Nanobody variants against a Prevotellaceae ribonuclease P protein

The target was the ribonuclease P protein component from Prevotellaceae.

Target sequence: MEKPFGFPKIEHLCLRTDVEALFASGSRASSVYPLRAVYRLVDHDGKEPKVKVLISVSKRCFKHAVDRNRAKRQLREAYRHHKDILREALPENTALHIGFLWLSNKPVTSAVVEERLVKLMQNVGDKLLKEQENKNNE

Starting nanobody, numbered sequentially along the chain: QVQLVESGGGLVQAGGSLRLSCAASGFIPSNAAMAWFRRAPGKEREFVAAIELIDDSTFYTDSVKGRFTISRDHAKNTVSLQMNSLRPEDTAVYYCATLGPKDGDDYWGQGTRVTVSA

Predicted complex (target, then binder):
Amino acid sequence: MEKPFGFPKIEHLCLRTDVEALFASGSRASSVYPLRAVYRLVDHDGKEPKVKVLISVSKRCFKHAVDRNRAKRQLREAYRHHKDILREALPENTALHIGFLWLSNKPVTSAVVEERLVKLMQNVGDKLLKEQENKNNE
Amino acid sequence: QVQLVESGGGLVQAGGSLRLSCAASGFIPSNAAMAWFRRAPGKEREFVAAIELIDDSTFYTDSVKGRFTISRDHAKNTVSLQMNSLRPEDTAVYYCATLGPKDGDDYWGQGTRVTVSA
């Protein structure tokens, strides 16, 4: 069954305090080259999306903004088609804040970006499921 | 304050090996990675290899995969880059860095020069 997949602004992690908390020392990390994820679990209040995403491509990777924007578009495009991977790994009262970070200074095809992002999200999802099995939290 | 000090650079013939070392001091959070970057003459600094501090998983740029190995000494907070089968295109200044979770929070060493002669 095909689902229509958007990436609306409400799913973007953009509040300053949320972004600061995402990058604080308590968050987790996982990588599938050329991508890195930093993530944390938060309580879900019922009104916000289950997953909020930050996409970051730094000047360290690409000097020119057009190259950074192309990489961001590749990531957004890949993410919106595979959102269920992370949402399905979360318990009912739990939400995820996640940042996807680009590591390479070389262009990468959209097919490779999609392949690597899917693997990265699967790895994060597996870790989330294992953490919930161990915690016995609500 | 994180301080990073590289060592082990030098001149080596193509096909040879070098081992770089990076000693870190200060607090580095567990959601960071330790990494090596390099800058060839006239080029931008590029990613080479990294190790995740949370689980020691490693990742490499494609051009060095299979030739370079990053490793970590947990007791001494030291990261090494073993560089085998060196090529002239590996000639660069090599920088140790933290990949903080946040882009503006990276720390950088001063670099160590590697020259690979034909």
């Amino acid at each position: 069954m095909e689902k229509p997949f958007g990436f609306p602004k409400i799913e973007h992690l953009c509040l300053r305090t949320d972004v600061e908390a995402l990058f604080a020392s308590g968050s987790r990390a996982s990588s599938v080259y050329p991508l890195r994820a930093v993530y944390r679990l938060v309580d879900h209040d019922g009104k916000e999306p289950k997953v909020k995403v930050l996409i970051s491509v730094s000047k360290r990777c690409f000097k020119h903004a057009v190259d950074r924007n192309r990489a961001k578009r590749q990531l957004r495009e890949a993410y919106r088609h595979h959102k269920d991977i992370l949402r399905e790994a979360l318990p009912e009262n739990t939400a995820l804040h996640i940042g996807f970070l680009w590591l390479s200074n070389k262009p990468v095809t959209s097919a490779v970006v999609e392949e690597r992002l899917v693997k990265l999200m699967q790895n994060v999802g597996d870790k989330l499921l294992k953490e919930q099995e161990n915690k016995n939290n609500e | 304050q994180v301080q990073l000090v590289e060592s082990g650079g030098g001149l080596v013939q193509a096909g040879g090996s070098l081992r770089l070392s990076c000693a870190a001091s200060g607090f580095i959070p567990s959601n960071a990675a330790m990494a090596w970057f390099r800058r060839a003459p006239g080029k931008e600094r590029e990613f080479v290899a990294a190790i995740e501090l949370i689980d020691d998983s490693t990742f490499y740029t494609d051009s060095v995969k299979g030739r370079f190995t990053i490793s970590r000494d947990h007791a001494k907070n030291t990261v090494s880059l073993q560089m085998n089968s060196l090529r002239p295109e590996d000639t660069a200044v090599y920088y140790c860095a933290t990949l903080g979770p946040k882009d503006g929070d990276d720390y950088w060493g001063q670099g160590t020069r590697v020259t690979v002669s034909a």

All structures and binding outcomes here were predicted by computation, and none was measured.

The first variant made S30N, K102V and D103Y in the starting nanobody, the initial reference. S30 in CDR1 had grazed target S25, while in CDR3, K102 lay against target F23 and D103 against target S58. This variant was predicted to be a weaker binder. It could not be placed reliably on the target, and the loss could not be assigned to any one replacement.

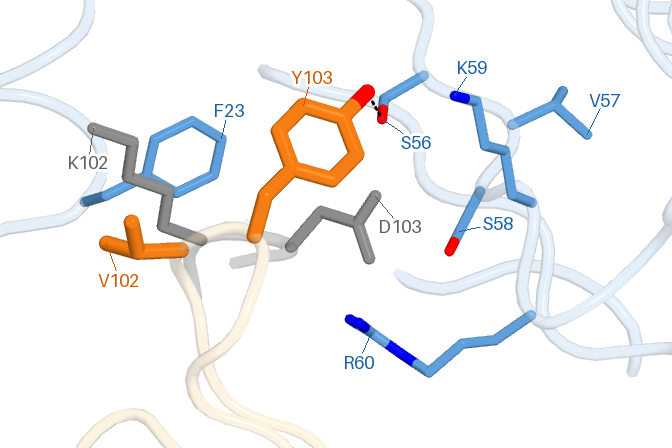
D103Y and K102V near target F23, S58 and R60, with old side chains gray, new ones orange and target residues blue. Here and below, any dashes link polar atoms that lie close in one sampled model; the text follows the consensus of the predictions, so the two can differ.

The binder was next changed by K102W alone, at the lysine resting on target F23. Predicted binding was impaired. No dependable complex emerged, but a rigid indole may have fitted poorly where the slender, flexible lysine had lain, even beside an aromatic partner.

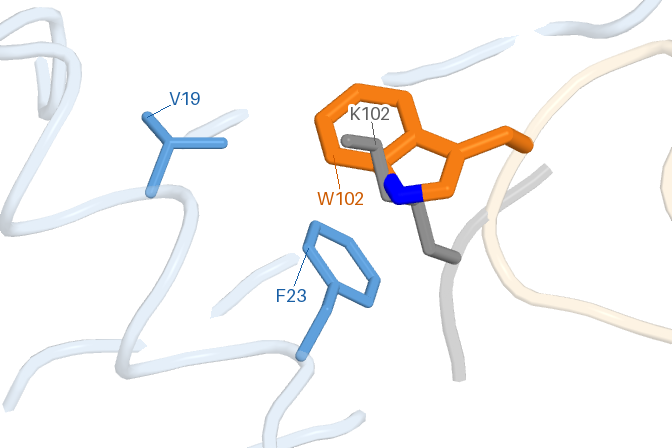
K102W beside target V19 and F23.

E52K and F59R were grafted onto CDR2. E52 had touched target A29, hydrogen-bonded to S31 and formed a salt bridge with R36, and F59 had covered target S31, Y33 and L103. The modelled grip loosened greatly, leaving the pose uncertain. A lysine facing target R36 would plausibly be repelled, though the arginine could also have contributed.

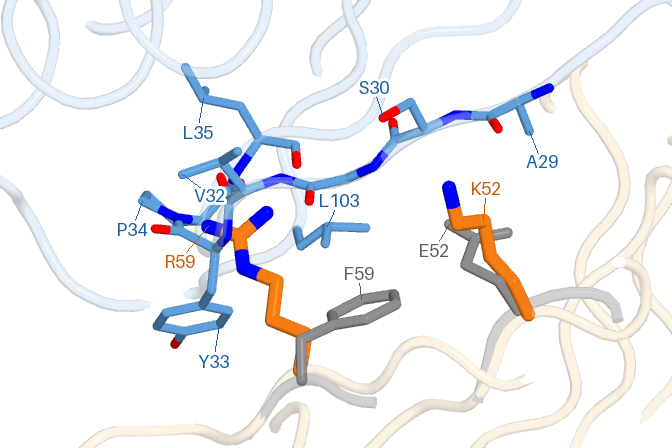
F59R and E52K near target S31, Y33 and L103, with the variant laid onto the reference pose.

S30D and K102T replaced the serine at the edge of target S25 and the lysine on target F23. The result was a far weaker predicted binder with no settled placement. Threonine may have been too short to stand in for lysine, but its effect was not separated from that of the new aspartate.

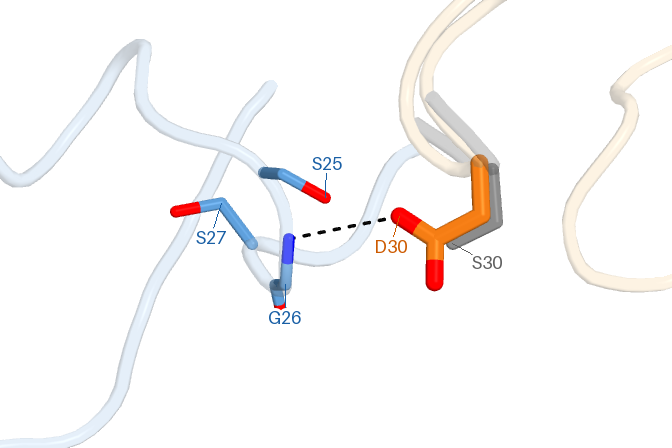
S30D beside target S25, G26 and S27.

A32D, A33D and P101V changed two CDR1 alanines that skimmed target R36 and a CDR3 proline seated against target F23 and V38. Severe impairment followed in the prediction, and no trustworthy pose was found. The carboxylates may have lacked room despite the nearby arginine, or CDR3 may have needed the proline's rigidity.

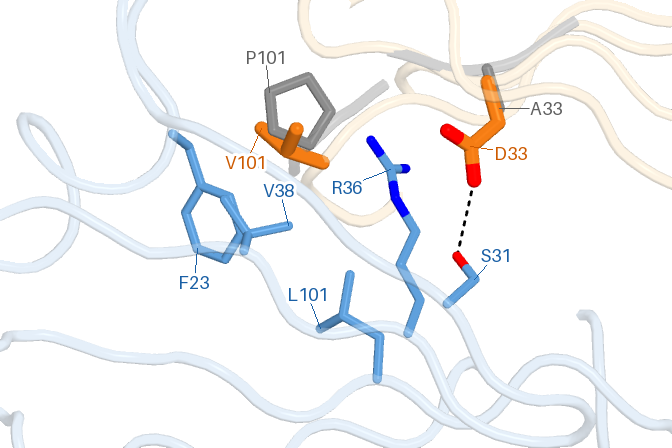
P101V and A33D with target F23, R36 and V38.

P29L exchanged the CDR1 proline that leaned on target S25. It loosened the predicted grip. The binding geometry was unresolved, so a loss of the proline's restraint on the loop was only a possible explanation.

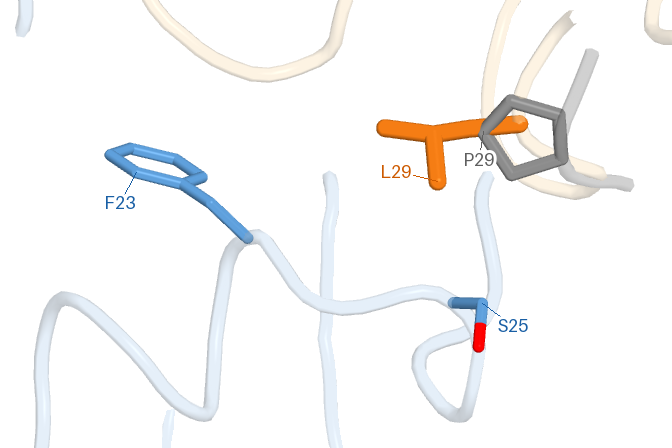
P29L near target F23 and S25.

D106P removed a CDR3 aspartate that formed a salt bridge with target R60. This variant was a stronger predicted binder and became the reference. The proline rested against R60, while binder F37 reached target Y33, F59 reached target V32, and E52 gained a hydrogen bond to the backbone of target S31. CDR1 packing against target S25 and the bridge from binder E44 to target K63 were lost. Proline may have stiffened CDR3 in a shape that outweighed those losses.

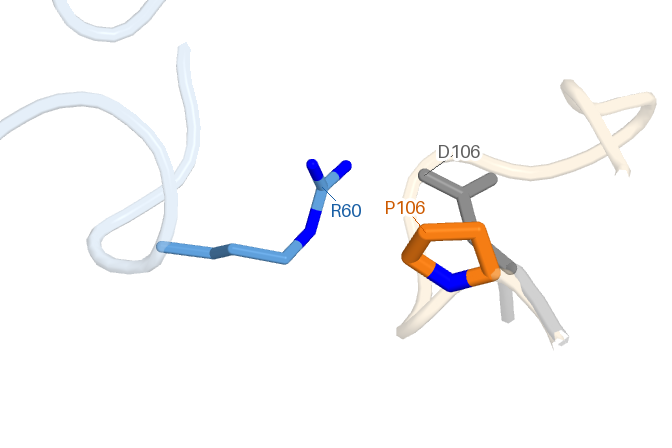
D106P beside target R60, with the old binder laid onto the new pose.

The new reference was changed by D103P, at an aspartate that now hydrogen-bonded to target S56 and, through its backbone, to target R60. No net effect on binding was predicted, and the replacement was not kept. The proline met target F23, binder N31 regained target S25, and the backbone of binder G100 bonded to target R36. These gains apparently balanced the lost polar contacts.

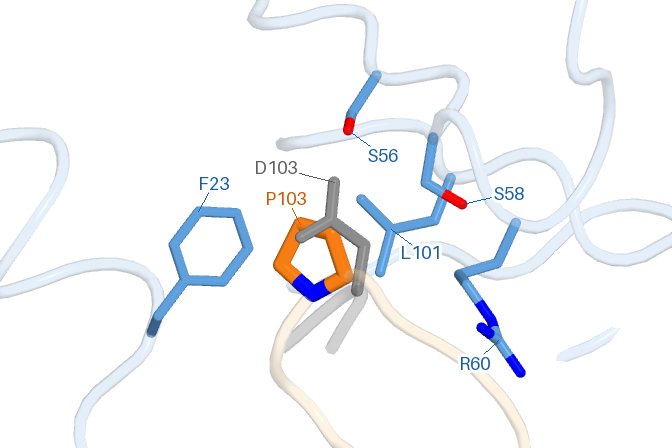
D103P among target F23, S56, S58 and R60.

D55Q and P101T were introduced together. D55 in CDR2 had formed a salt bridge with target K127, and P101 had only brushed target F23, V38 and L101. The computed grip became much looser, with no credible pose. Neutralizing the aspartate and freeing the CDR3 backbone were both plausible causes.

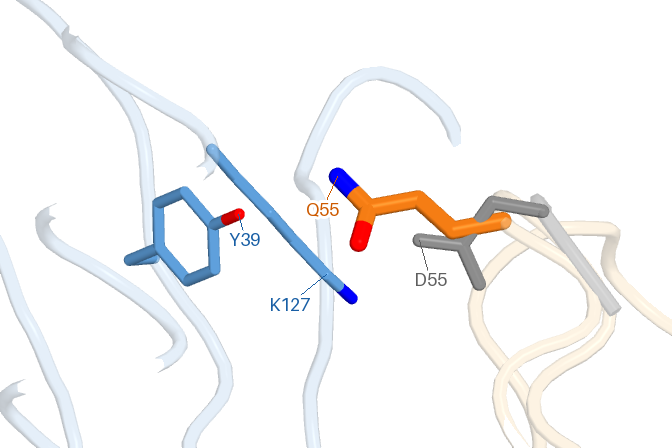
D55Q near target Y39 and K127, with the variant laid onto the reference pose.

D55E, K102V and P106K altered the residues that met target K127, F23 and R60, respectively. This variant was predicted to bind far more weakly, and its position on the target was unclear. Glutamate kept the charge but lengthened the side chain, valine shortened the reach toward F23, and lysine brought a positive charge near R60. Any of these could have mattered.

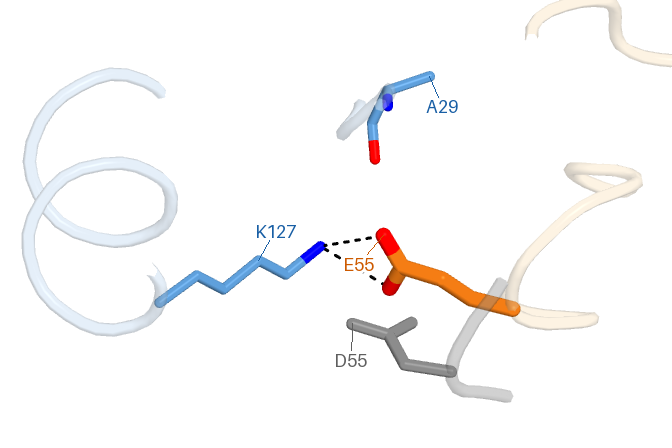
D55E with target A29 and K127.

D103I changed the aspartate that hydrogen-bonded to target S56 and R60. Modelled binding was heavily impaired. Isoleucine lay against target S58 and L101 but made neither bond. Unlike proline at this position, it gained no contact with target F23, which suggested that hydrophobicity alone could not repay the lost hydrogen bonds.

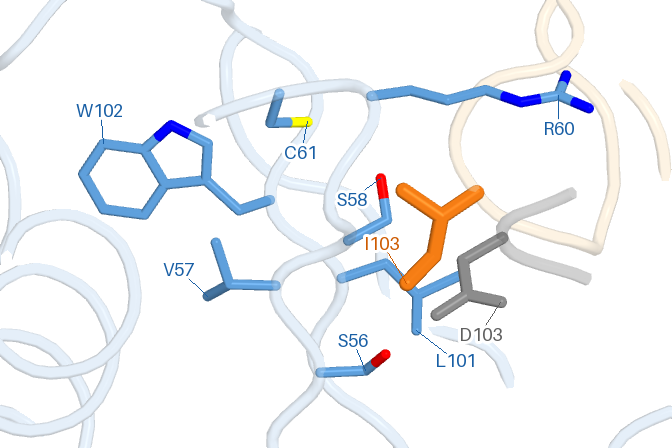
D103I among target S56, S58, R60 and L101.

F59V and G104S were grafted onto the reference, where F59 sat against target V32 and Y33 and the G104 backbone hydrogen-bonded to target R60. The predicted grip improved, and both were carried forward. Valine contacted target S31, V32 and Y33, whereas the serine found no lasting partner. In the binder's framework, the R45 backbone bonded to target N105, E46 paired with target K106 and F47 met target L103, although F37 left target Y33. Better framework seating may have explained the gain, but neither replacement was tested alone.

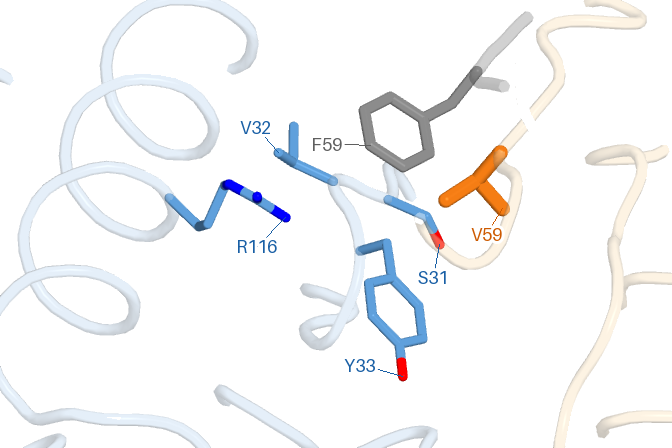
F59V beside target S31, V32 and Y33.

E52W replaced the glutamate that lay along target A29 and S30, hydrogen-bonded to S31 and paired with R36. It gave a far weaker predicted binder. Tryptophan leaned on target R36 and L103, the pose shifted, and binder N31 lost its hydrogen bonds to target A24 and R36. New bonds, including one from binder S57 to target R36, apparently could not make up for the disrupted polar network.

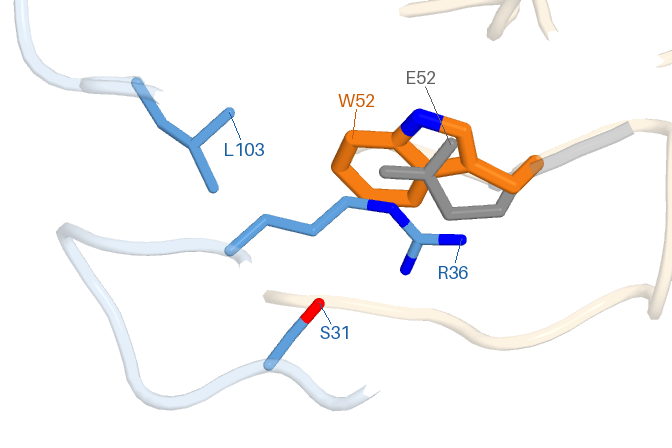
E52W with target S31, R36 and L103, with the old binder laid onto the new pose.

The same glutamate, partner to target S31 and R36, was then changed by E52D. A large impairment was predicted, and the complex could not be modelled with confidence. Aspartate has the same charge but is one methylene shorter, so this site seemed to require reach as well as a carboxylate.

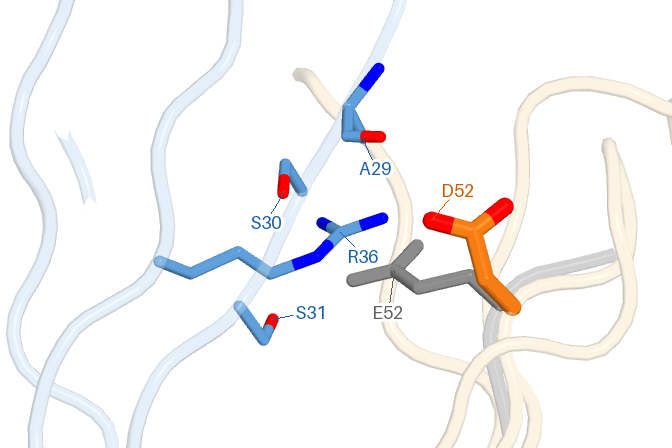
E52D near target A29, S30, S31 and R36, with the variant laid onto the reference pose.

D103P, S104G and D105L rewrote a stretch of CDR3. D103 had hydrogen-bonded to target S56 and S58, touched L101 and formed a salt bridge with R60, while binder S104 and D105 had no stable contacts. The modelled grip improved, making this the reference. In a shifted pose, P103 met target F23, G104 made only glancing contacts, and L105 settled against target R60, C61, S104 and N105. Binder F37 regained target Y33 and binder S57 bonded to target K127, while the framework links from R45 and E46 were lost. Since D103P had earlier been neutral, leucine filling an unused surface was a likely contributor.

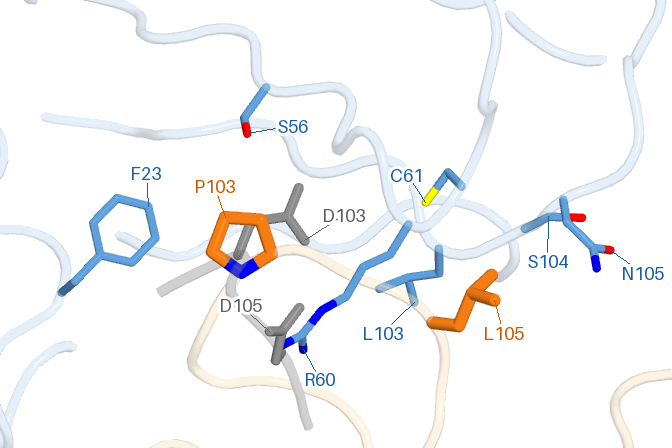
D103P and D105L with target F23, R60, C61, S104 and N105.

K102S and L105Y replaced a lysine that now just grazed target L101 and the leucine lodged among target R60, C61, S104 and N105. This variant was expected to bind far more weakly. Serine touched target F23, but tyrosine kept only a faint contact with target R60. The ring may have been too large for the leucine's site, though losing the lysine could also have counted.

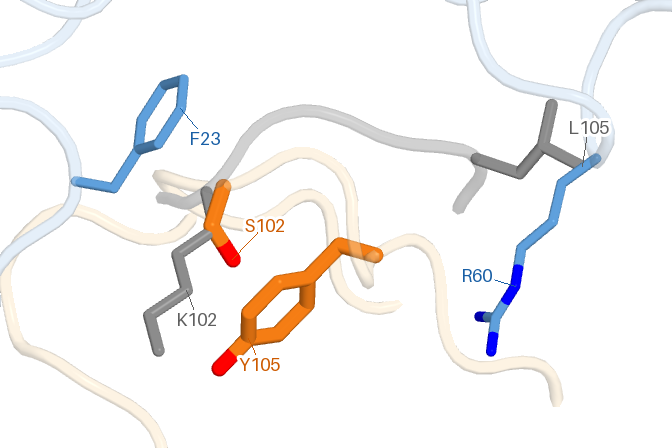
L105Y and K102S near target F23 and R60, with the old binder laid onto the new pose.

L105S and P106D changed that same leucine and the proline that now skimmed target Y33 and L103. Predicted binding was impaired. The pose moved, serine held no consistent contact, and aspartate restored the salt bridge with target R60. The bridge and renewed framework links to target N105 and K106 seemed insufficient to replace the leucine's packing and the proline's restraint.

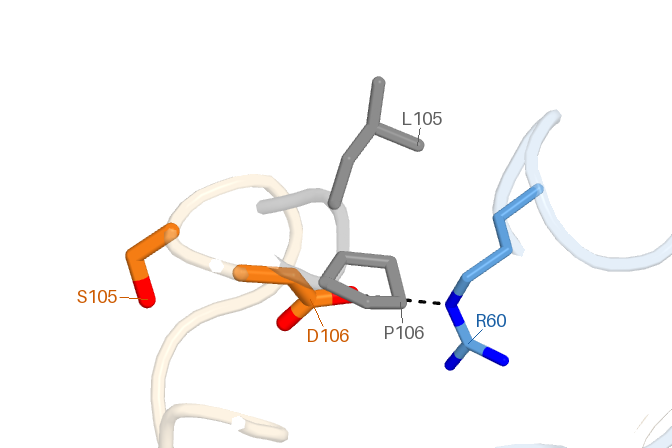
L105S and P106D beside target R60, with the old binder laid onto the new pose.

L105D alone put the starting aspartate back in place of the leucine against target R60, C61, S104 and N105. The computed grip loosened sharply. Aspartate scarcely reached R60 despite their opposite charges, and binder L99 lost target L103. This isolated the leucine's importance and suggested that the site rewarded nonpolar packing.

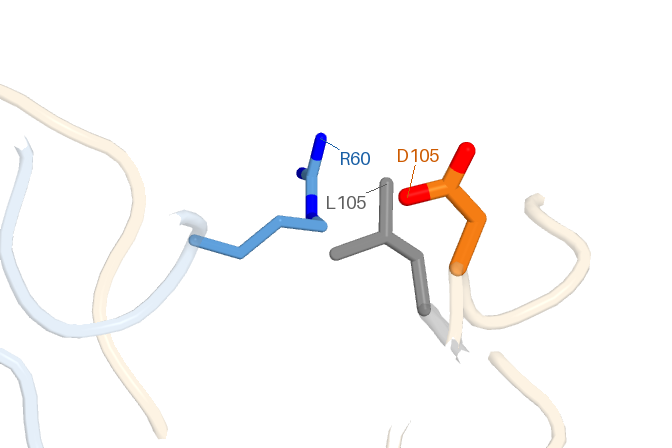
L105D beside target R60, with the old binder laid onto the new pose.

The best design overall carried F59V, D103P, D105L and D106P. It was predicted to bind far better than the start, with a confidently modelled interface.

Final sequence: QVQLVESGGGLVQAGGSLRLSCAASGFIPSNAAMAWFRRAPGKEREFVAAIELIDDSTVYTDSVKGRFTISRDHAKNTVSLQMNSLRPEDTAVYYCATLGPKPGLPYWGQGTRVTVSA

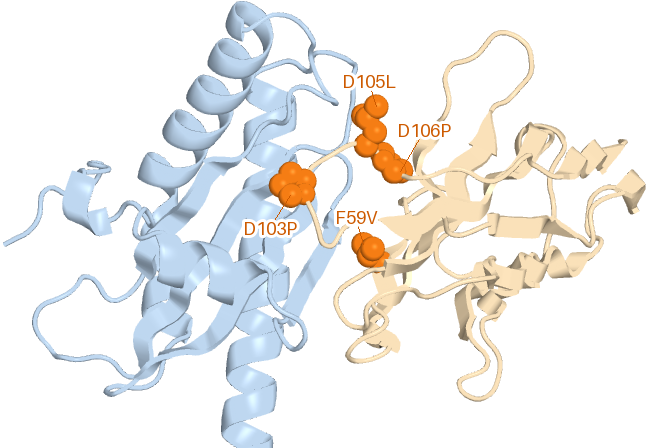
The whole final complex, with the target pale blue, the binder pale orange and side chains that differ from the start as orange spheres.

The predictions favored a polar anchor in CDR2, above all a glutamate at binder position 52 reaching target S31 and R36. Around it, binder D55 and S57 engaged target K127, and binder N31 hydrogen-bonded to target A24 and R36. In the framework, which was never varied, aromatic F37 and F47 met target Y33, and E44 paired with target K106. Valine sufficed at binder position 59.

In CDR3, the predictions favored nonpolar side chains on a restrained loop: leucine at 105 against target R60, C61, S104 and N105, L99 against target L103, and proline at 106. Position 103 accepted either a hydrogen-bonding aspartate or a proline against target F23. The predictions disfavored a shorter or bulkier residue at binder position 52, isoleucine at 103, aspartate at 105, tryptophan at 102 and leucine at 29. Reversing the charge at 52, replacing D55 or P101, and putting serine or tyrosine at 105 also looked unfavorable, though these were seen only alongside other replacements.